# A helical minibinder against a STAS domain

The target is a STAS domain-containing protein from the bacterium Cerasicoccus; the sequence shown may be one domain of it. STAS domains are best known from bacterial anti-sigma factor antagonists and sulfate transporters. Every structure and every outcome below comes from computation, not from an experiment, so whether any of these designs really binds is unknown.

Target sequence: MKLNIDSIELSNGRITCFLNGVLDTNTSLQFDEYIHTRLSPKVKAVALDLKDLNYISSAGLRSFAKLRREMTSRGGQLVFANLSPQVEKVFDIVKAIPLREVFSSTAEMDAYLKNVQEGV

The site is a patch of strands with loops at its edge. Its middle is greasy: the target's I8, L10, F18, A45, V46, A47, V79 and A81. Around that lie polar and charged residues: D6, R14, D49, K51, Q77 and N82.

The binder is a 72-residue minibinder that meets this patch with two helices.

Starting design: GLSVEEQIAAETAERYRLADILMEMVQQEYIMRENPEGSPEYQAALARYQELSAEYDRRDAALQRAIRRRLQ

Predicted complex (target, then binder):
Amino acid sequence: MKLNIDSIELSNGRITCFLNGVLDTNTSLQFDEYIHTRLSPKVKAVALDLKDLNYISSAGLRSFAKLRREMTSRGGQLVFANLSPQVEKVFDIVKAIPLREVFSSTAEMDAYLKNVQEGV
Amino acid sequence: GLSVEEQIAAETAERYRLADILMEMVQQEYIMRENPEGSPEYQAALARYQELSAEYDRRDAALQRAIRRRLQ
Repeated sequence: MKLNIDSIELSNGRITCFLNGVLDTNTSLQFDEYIHTRLSPKVKAVALDLKDLNYISSAGLRSFAKLRREMTSRGGQLVFANLSPQVEKVFDIVKAIPLREVFSSTAEMDAYLKNVQEGV
Repeated sequence: GLSVEEQIAAETAERYRLADILMEMVQQEYIMRENPEGSPEYQAALARYQELSAEYDRRDAALQRAIRRRLQ
């Protein structure tokens, strides 16, 4: 599984990242490193364009949560734009159900998330 | 005067407004990415992006002042 990331910073302190592919255990590490290298102290807004993100695992959700915590701590903003149908279903579920409290393992949670996204 | 609860609610609403502006800016960046720099489509998107960027900066500065006043 692969992930490609492009970014643009037309305004100082505001970055847009375009994600293409999947966010799984391995590519979430790639995403975390990509963000880390670009998130200087001056960055106050991050937008993630998810139009071409076709799958997200629990590891990907943790990466997004970590980025959200960082942007909140600096008084900034994080937005998710153009969600694919598969990822939108996951976001809707995560808003309604605390998945960490429902599933006993990461493997069980990821099996569920895969099933939800394959049914789109 | 607004109560502390009302101030926090107003600040939260403004954060959502800022998020909406960012989402609109993403749409303009997408248009710019998909069209040649010299095209009318690119030029219109850049102009709209600049308007949104200025609005974002004004609202964010006001929000930060409001937060600072509440925490005094």

In the starting model, helix 1 does most of the work. L22 packs on the target's A45, Q77 and V79, while R33 forms a salt bridge with D6. Helix 2 adds Y56 and D57, both at the target's R14. This design is the first reference; a variant replaces it only if it is predicted to bind better.

## 1. M25E

True or false: M25E, which swaps a greasy side chain on helix 1 for an acidic one, would cost the binder some of its binding to the target.

Prediction: False; it gains binding, and by a large margin. M25 packs on the target's R14, whereas E25 forms a salt bridge with it. Opposite charges probably suit this spot better than a greasy contact with a charged residue. The binder's Y49 also gains an H-bond to the backbone of S11. The edit is carried forward.

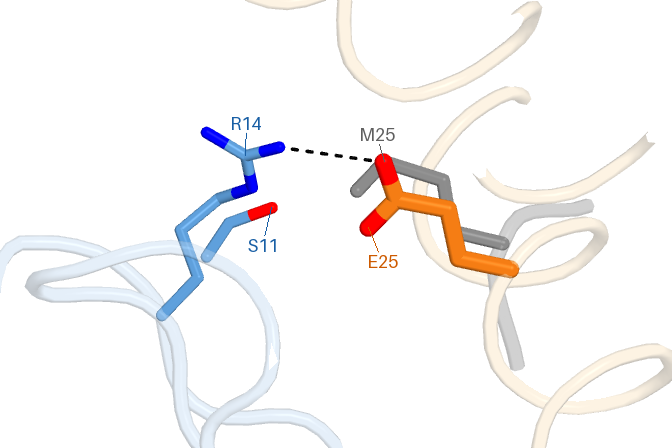
M25E, with the old side chain in gray, the new one in orange and the target's S11 and R14 in blue. Throughout, dashed lines are the polar contacts of just the one model drawn; the text counts only contacts that most of the models share.

## 2. L18F, A19G, E29R, Y56Q

Does combining L18F, A19G and E29R on helix 1 with Y56Q on helix 2 bring about stronger binding than that of the reference?

Prediction: No, binding weakens greatly. In the reference, E29 packs on the target's I8 and H-bonds to T16, Y56 packs on R14, and L18 and A19 sit only at the fringe, near Q77. The variant's placement on the target is too uncertain for its new contacts to be read. E29R reverses a charge, which may hurt, but four edits made together can't be told apart. The reference stays.

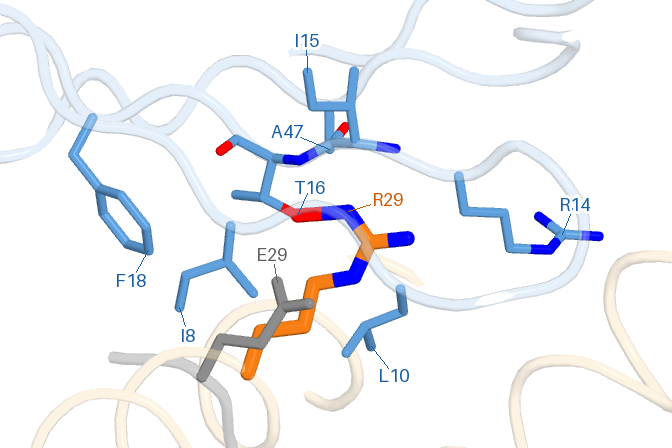
E29R, with the target's I8, L10, R14, I15, T16, F18 and A47.

## 3. M23I

Does M23I, which trades one greasy side chain on helix 1 for a more compact, branched one, do anything to binding at all?

Prediction: Yes, it strengthens it. M23 packs on the target's V79, and so does I23. The listed contact is the same before and after, so it doesn't explain the gain; a better fit of the branched side chain is only a guess. I23 joins the reference.

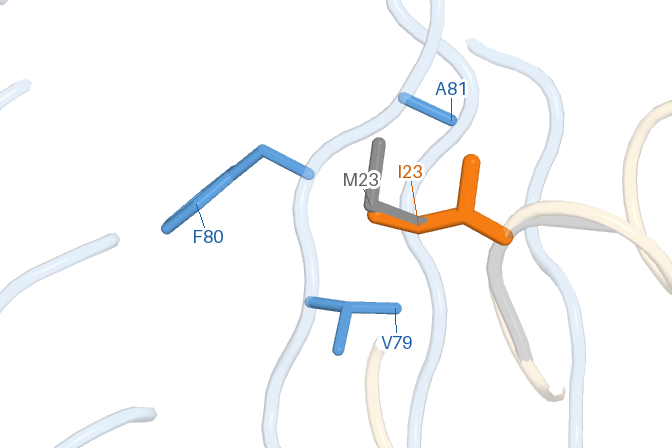
M23I, with the target's V79, F80 and A81.

## 4. L22F, E29L, Y30T

How would you describe the impact on binding of L22F, E29L and Y30T, three edits on helix 1?

Prediction: Positive, most likely. L22 packs on the target's A45, Q77 and V79; F22 reaches L10, R14, A45, V46, A47 and V79. E29 gives up its H-bond to T16, and L29 packs on L10. Y30 leaves F18 and K51, and T30 H-bonds to D49 and N82. Elsewhere, the binder's E34 gains a salt bridge with K51 and D57 an H-bond to S11, while M32 and Y49 lose their packing on L10. The larger ring at 22 plausibly helps by covering more of the greasy patch, but no single edit can claim the gain. All three are kept.

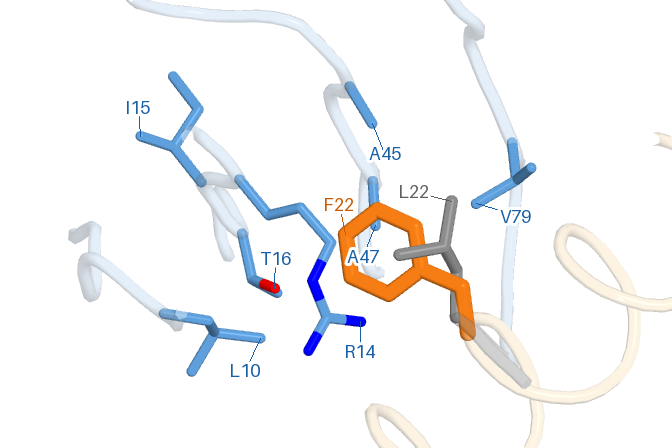
L22F, with the target's L10, R14, I15, T16, A45, A47 and V79.

## 5. R33Y

True or false: R33Y, near the end of helix 1, would cost the binder some of its binding to the target.

Prediction: True, binding is lost, and the drop is large. R33 forms a salt bridge with the target's D6 and packs on F18. Y33 makes no lasting contact with the target. Tyrosine carries no positive charge to pair with D6, which is the likely reason. The reference keeps its arginine.

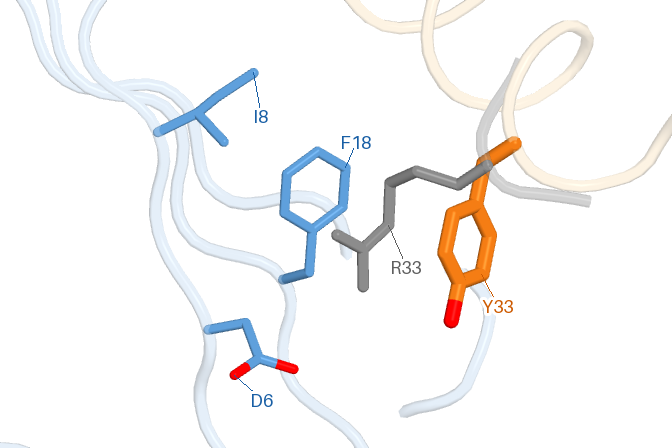
R33Y, with the target's D6, I8 and F18.

## 6. L18T, I23L, R33L

Does the trio L18T, I23L and R33L, all on helix 1, bring about stronger binding than that of the reference?

Prediction: No, binding weakens greatly. In the reference, I23 packs on the target's V79 and A81, R33 holds D6 and F18, and L18 has only slight contact with Q77. No dependable placement emerges for the variant. R33L removes the charge that pairs with D6, a likely contributor given the loss seen with R33Y, though the shares of the other two edits remain unknown. Nothing is carried forward.

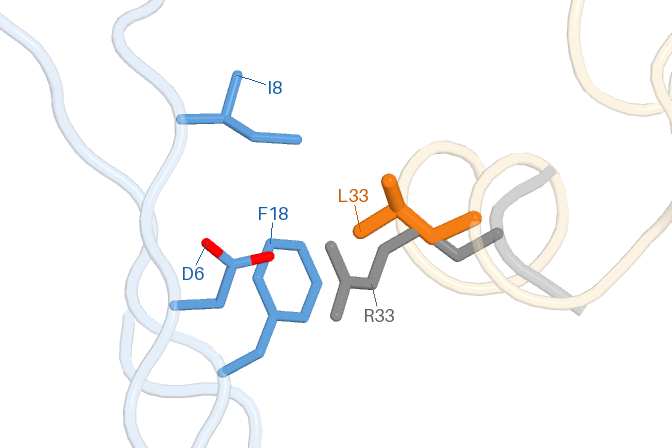
R33L, laid onto the earlier design's pose, with the target's D6, I8 and F18.

## 7. F22H, E25Q, L29D, Y49F

Do F22H, E25Q and L29D on helix 1, together with Y49F on helix 2, do anything to binding at all?

Prediction: Yes, they weaken it, and by a lot. The reference has F22 across the greasy patch, E25 in its salt bridge with the target's R14, L29 packed on L10, and Y49 only grazing L10. The model leaves the variant's position unresolved. L29D puts a charge where a greasy side chain met a greasy residue, which may be part of the trouble, but the edits aren't separated. The reference stands.

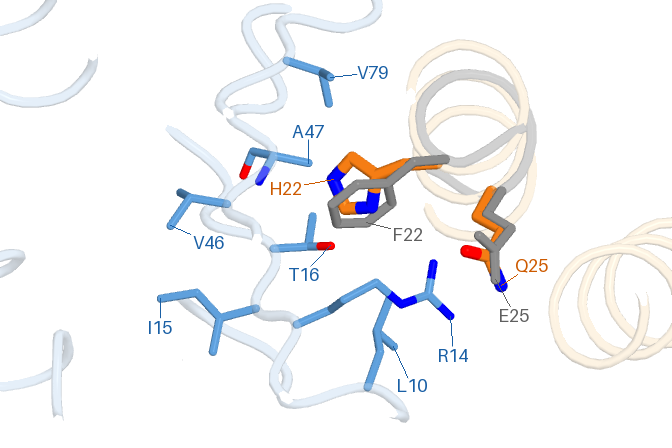
F22H and E25Q, laid onto the earlier design's pose, with the target's L10, R14, I15, T16, V46, A47 and V79.

## 8. F22W, I23M, E37P

How would you describe the impact on binding of F22W and I23M on helix 1 with E37P in the loop?

Prediction: Negative, most likely, and strongly so. F22 packs on the target's L10, R14, A45, V46, A47 and V79, and I23 on V79 and A81; E37 has no steady contact to lose. The variant can't be placed with confidence. Tryptophan is bulkier than phenylalanine and may crowd the site, yet the contacts can't assign the loss to any one edit. The reference is unchanged.

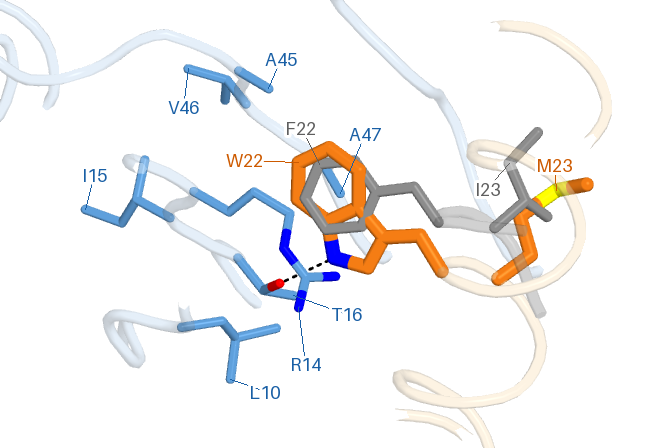
F22W and I23M, with the target's L10, R14, I15, T16, A45, V46 and A47.

## 9. F22I, I23V, V26Y

True or false: F22I, I23V and V26Y, three edits on helix 1, would cost the binder some of its binding to the target.

Prediction: True, binding is lost on a large scale. Besides the packing of F22 and I23, the reference has V26 against the target's T16, D49 and A81. How the variant would sit is unclear. V26Y puts a much larger side chain where a small one packs, a possible source of strain, but it can't be singled out. The reference remains.

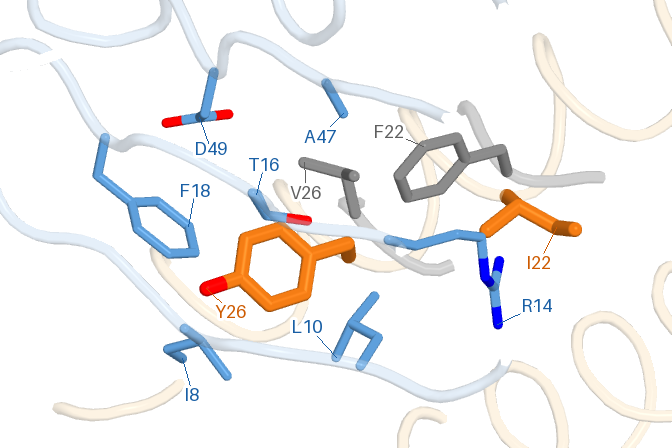
F22I and V26Y, laid onto the earlier design's pose, with the target's I8, L10, R14, T16, F18, A47 and D49.

## 10. R15S, E37V, Q43E, D60Y

Does the set R15S on helix 1, E37V in the loop, and Q43E and D60Y on helix 2 bring about stronger binding than that of the reference?

Prediction: Yes, stronger binding results. R15 gives up its side-chain H-bond to the backbone of the target's G75, but S15 keeps the backbone H-bond to Q77. D60 is barely in contact with N12, while Y60 packs on it, and this added contact may help. Positions 37 and 43 have no steady contact before or after. Elsewhere, L29 now also packs on I8, and E34 comes near D52, a like charge. The gain belongs to the set, which becomes part of the reference.

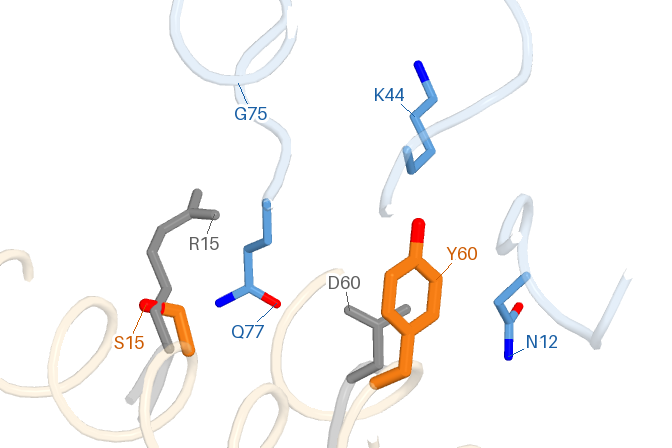
R15S and D60Y, with the target's N12, K44, G75 and Q77.

## 11. R33T

Does R33T, on helix 1, do anything to binding at all?

Prediction: Yes, it weakens it severely. R33's salt bridge with the target's D6 and its packing on F18 both vanish, and T33 finds no steady contact. Threonine is polar but uncharged and short, so it probably can't stand in for arginine. L29 also loses its packing on I8, although E34 no longer sits close to D52. R33 stays in the reference.

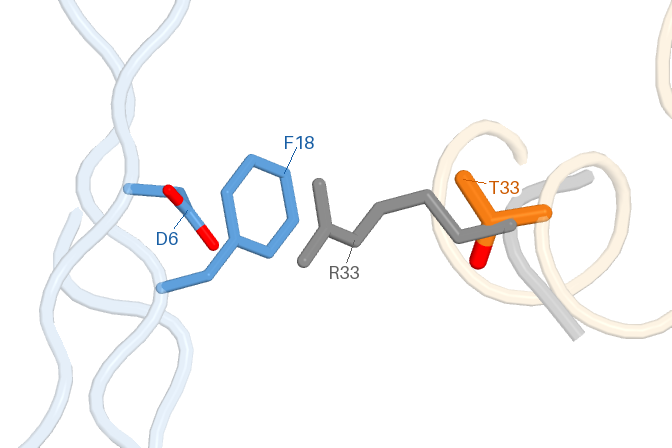
R33T, with the target's D6 and F18.

## 12. L18R, I23V, E34D

How would you describe the impact on binding of L18R, I23V and E34D, all on helix 1?

Prediction: Negative, most likely. R18 only brushes the target's Q77, and V23 still packs on V79 and A81 as I23 does. D34 keeps the salt bridge with K51 but loses the packing on it, perhaps because aspartate is shorter than glutamate. S15 gains an H-bond to Q77, which doesn't make up the difference. The edits aren't isolated, and none is kept.

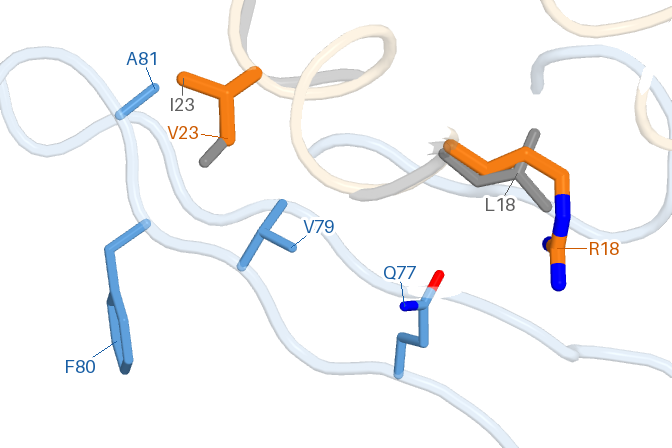
I23V and L18R, with the target's Q77, V79, F80 and A81.

## 13. A19F, I23F, Y56D

True or false: A19F and I23F on helix 1, with Y56D on helix 2, would cost the binder some of its binding to the target.

Prediction: True, binding is lost, again by a wide margin. In the reference, A19 lies lightly against the target's Q77 and V79, I23 packs on V79 and A81, and Y56 packs on R14. The variant yields no trustworthy arrangement. Two added phenylalanine rings may be too bulky here, but the contacts can't confirm it or separate the edits. The reference holds.

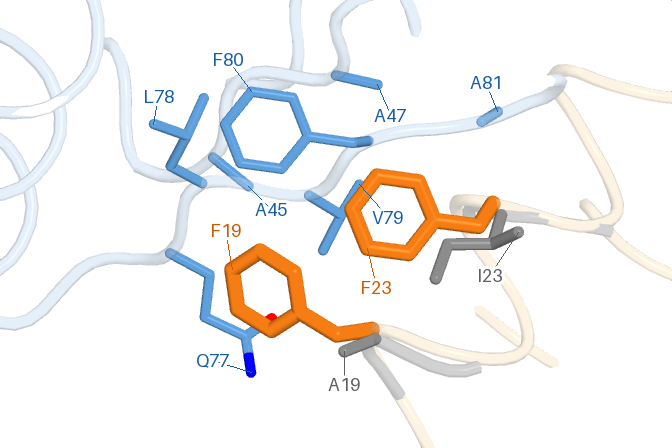
I23F and A19F, laid onto the earlier design's pose, with the target's A45, A47, Q77, L78, V79, F80 and A81.

## 14. F22K, E25F, L29F, Y49H

Does joining F22K, E25F and L29F on helix 1 to Y49H on helix 2 bring about stronger binding than that of the reference?

Prediction: No, binding weakens greatly. The reference relies on F22 over the greasy patch, E25 paired with the target's R14, and L29 on I8 and L10; Y49 adds little. The variant's pose is too doubtful to interpret. F22K sets a charge among greasy residues while E25F removes a useful one, a plausible double cost, though the edits are untested singly. The reference is kept.

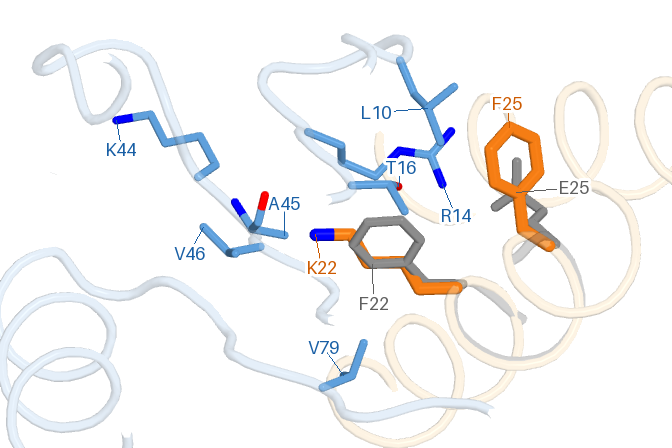
F22K and E25F, laid onto the earlier design's pose, with the target's L10, R14, T16, K44, A45, V46 and V79.

## 15. Y16R, I23K, L29M, Y60F

Do Y16R, I23K and L29M on helix 1, plus Y60F on helix 2, do anything to binding at all?

Prediction: Yes, they weaken it. Yet the contacts hold up: K23 still packs on the target's V79 and A81, F60 still packs on N12, and M29 adds T16 and F18 to I8 and L10. R16, like Y16, hardly meets Q77. Lysine's charge beside greasy residues is one possible cost, but the contact list doesn't settle the matter. The reference is unaltered.

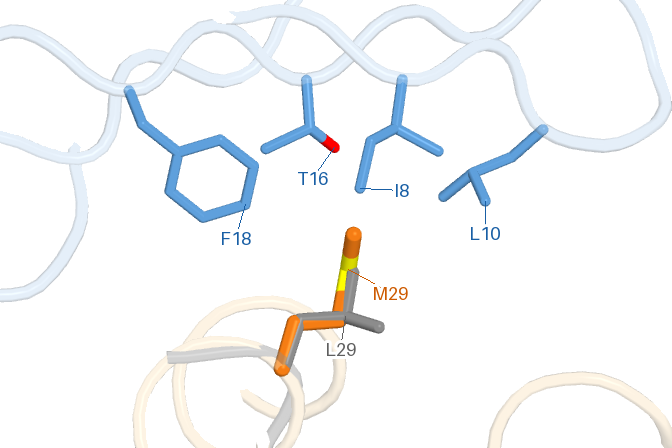
L29M, with the target's I8, L10, T16 and F18.

## 16. I23Y

How would you describe the impact of I23Y, on helix 1, on binding?

Prediction: Negative, most likely, and large. Y23 packs on the target's V79 and A81, just as I23 does, and the binder's Q27 even gains an H-bond to N82. L29, however, loses its packing on I8. Tyrosine's extra bulk may disturb the fit, but these contacts alone don't account for so large a drop. Isoleucine stays.

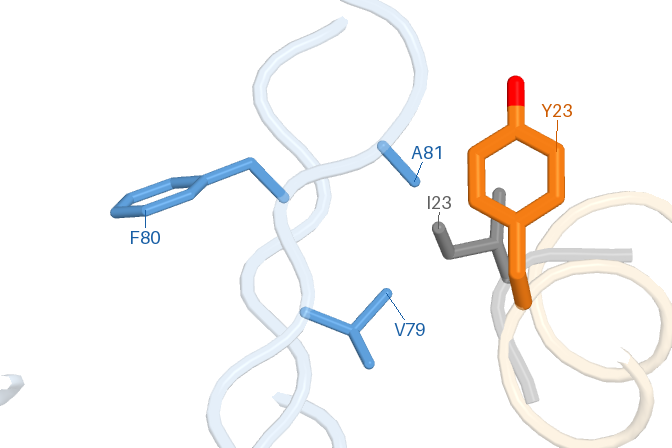
I23Y, with the target's V79, F80 and A81.

## 17. F22Y

True or false: F22Y, on helix 1, would cost the binder some of its binding to the target.

Prediction: False; binding is retained, at about the reference's level. Y22 keeps packing on the target's R14, A45, V46, A47 and V79 but loses L10. Its side chain gains H-bonds to T16 and to the backbone of I15 and A47. The new polar contacts may roughly offset the lost greasy one. With no clear gain, F22 stays in the reference.

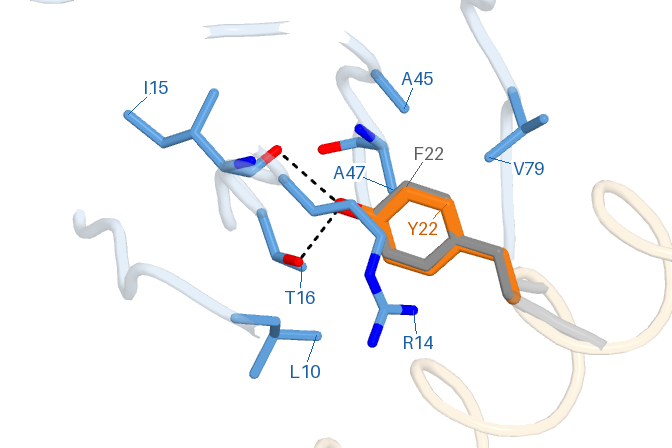
F22Y, with the target's L10, R14, I15, T16, A45, A47 and V79.

## What this target wants from a binder

The overall best is the variant from section 10, predicted to bind far better than the starting design.

Final design: GLSVEEQIAAETAESYRLADIFIEEVQQLTIMRENPVGSPEYEAALARYQELSAEYDRRYAALQRAIRRRLQ

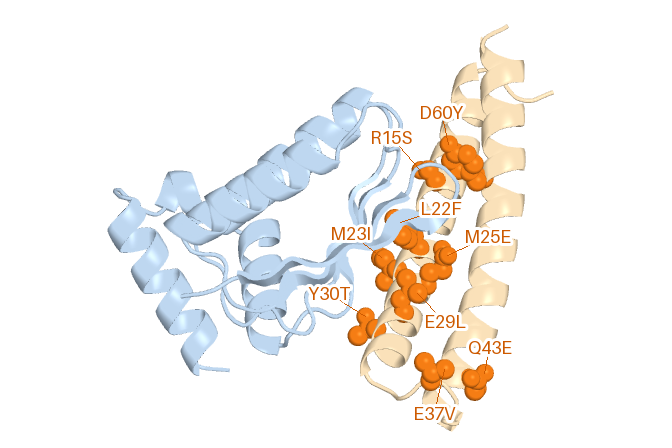
The whole final complex, with the target in pale blue, the binder in pale orange, and side chains that differ from the start as orange spheres.

The predictions favor a greasy stripe on helix 1 with charges placed around it. At 22 they favor an aromatic side chain: phenylalanine and tyrosine come out level, while histidine, tryptophan, isoleucine and lysine appear only in losing groups. At 23 isoleucine does best. It beats methionine and tyrosine in single edits, and the other replacements fail only in company. V26 and L29 complete the stripe, though their alternatives are never tested alone.

The charges need matching partners. E25 suits the target's R14, with direct support from M25E. R33 suits D6 and F18; tyrosine and threonine each cost a great deal there on their own. E34 pairs with K51 despite the nearby D52, and T30 H-bonds to D49 and N82, but neither is isolated.

On helix 2, Y56 packs on R14, D57 H-bonds to S11 and N12, and Y60 packs on N12. These are reasonable to keep, with less certainty about what each contributes.

What to avoid, then, is losing the charge at 33 or adding tyrosine's bulk at 23. Charged side chains within the greasy stripe also look risky, though they are tried only in groups. And a preserved contact is no guarantee: I23Y keeps its packing and is still predicted to bind much more weakly.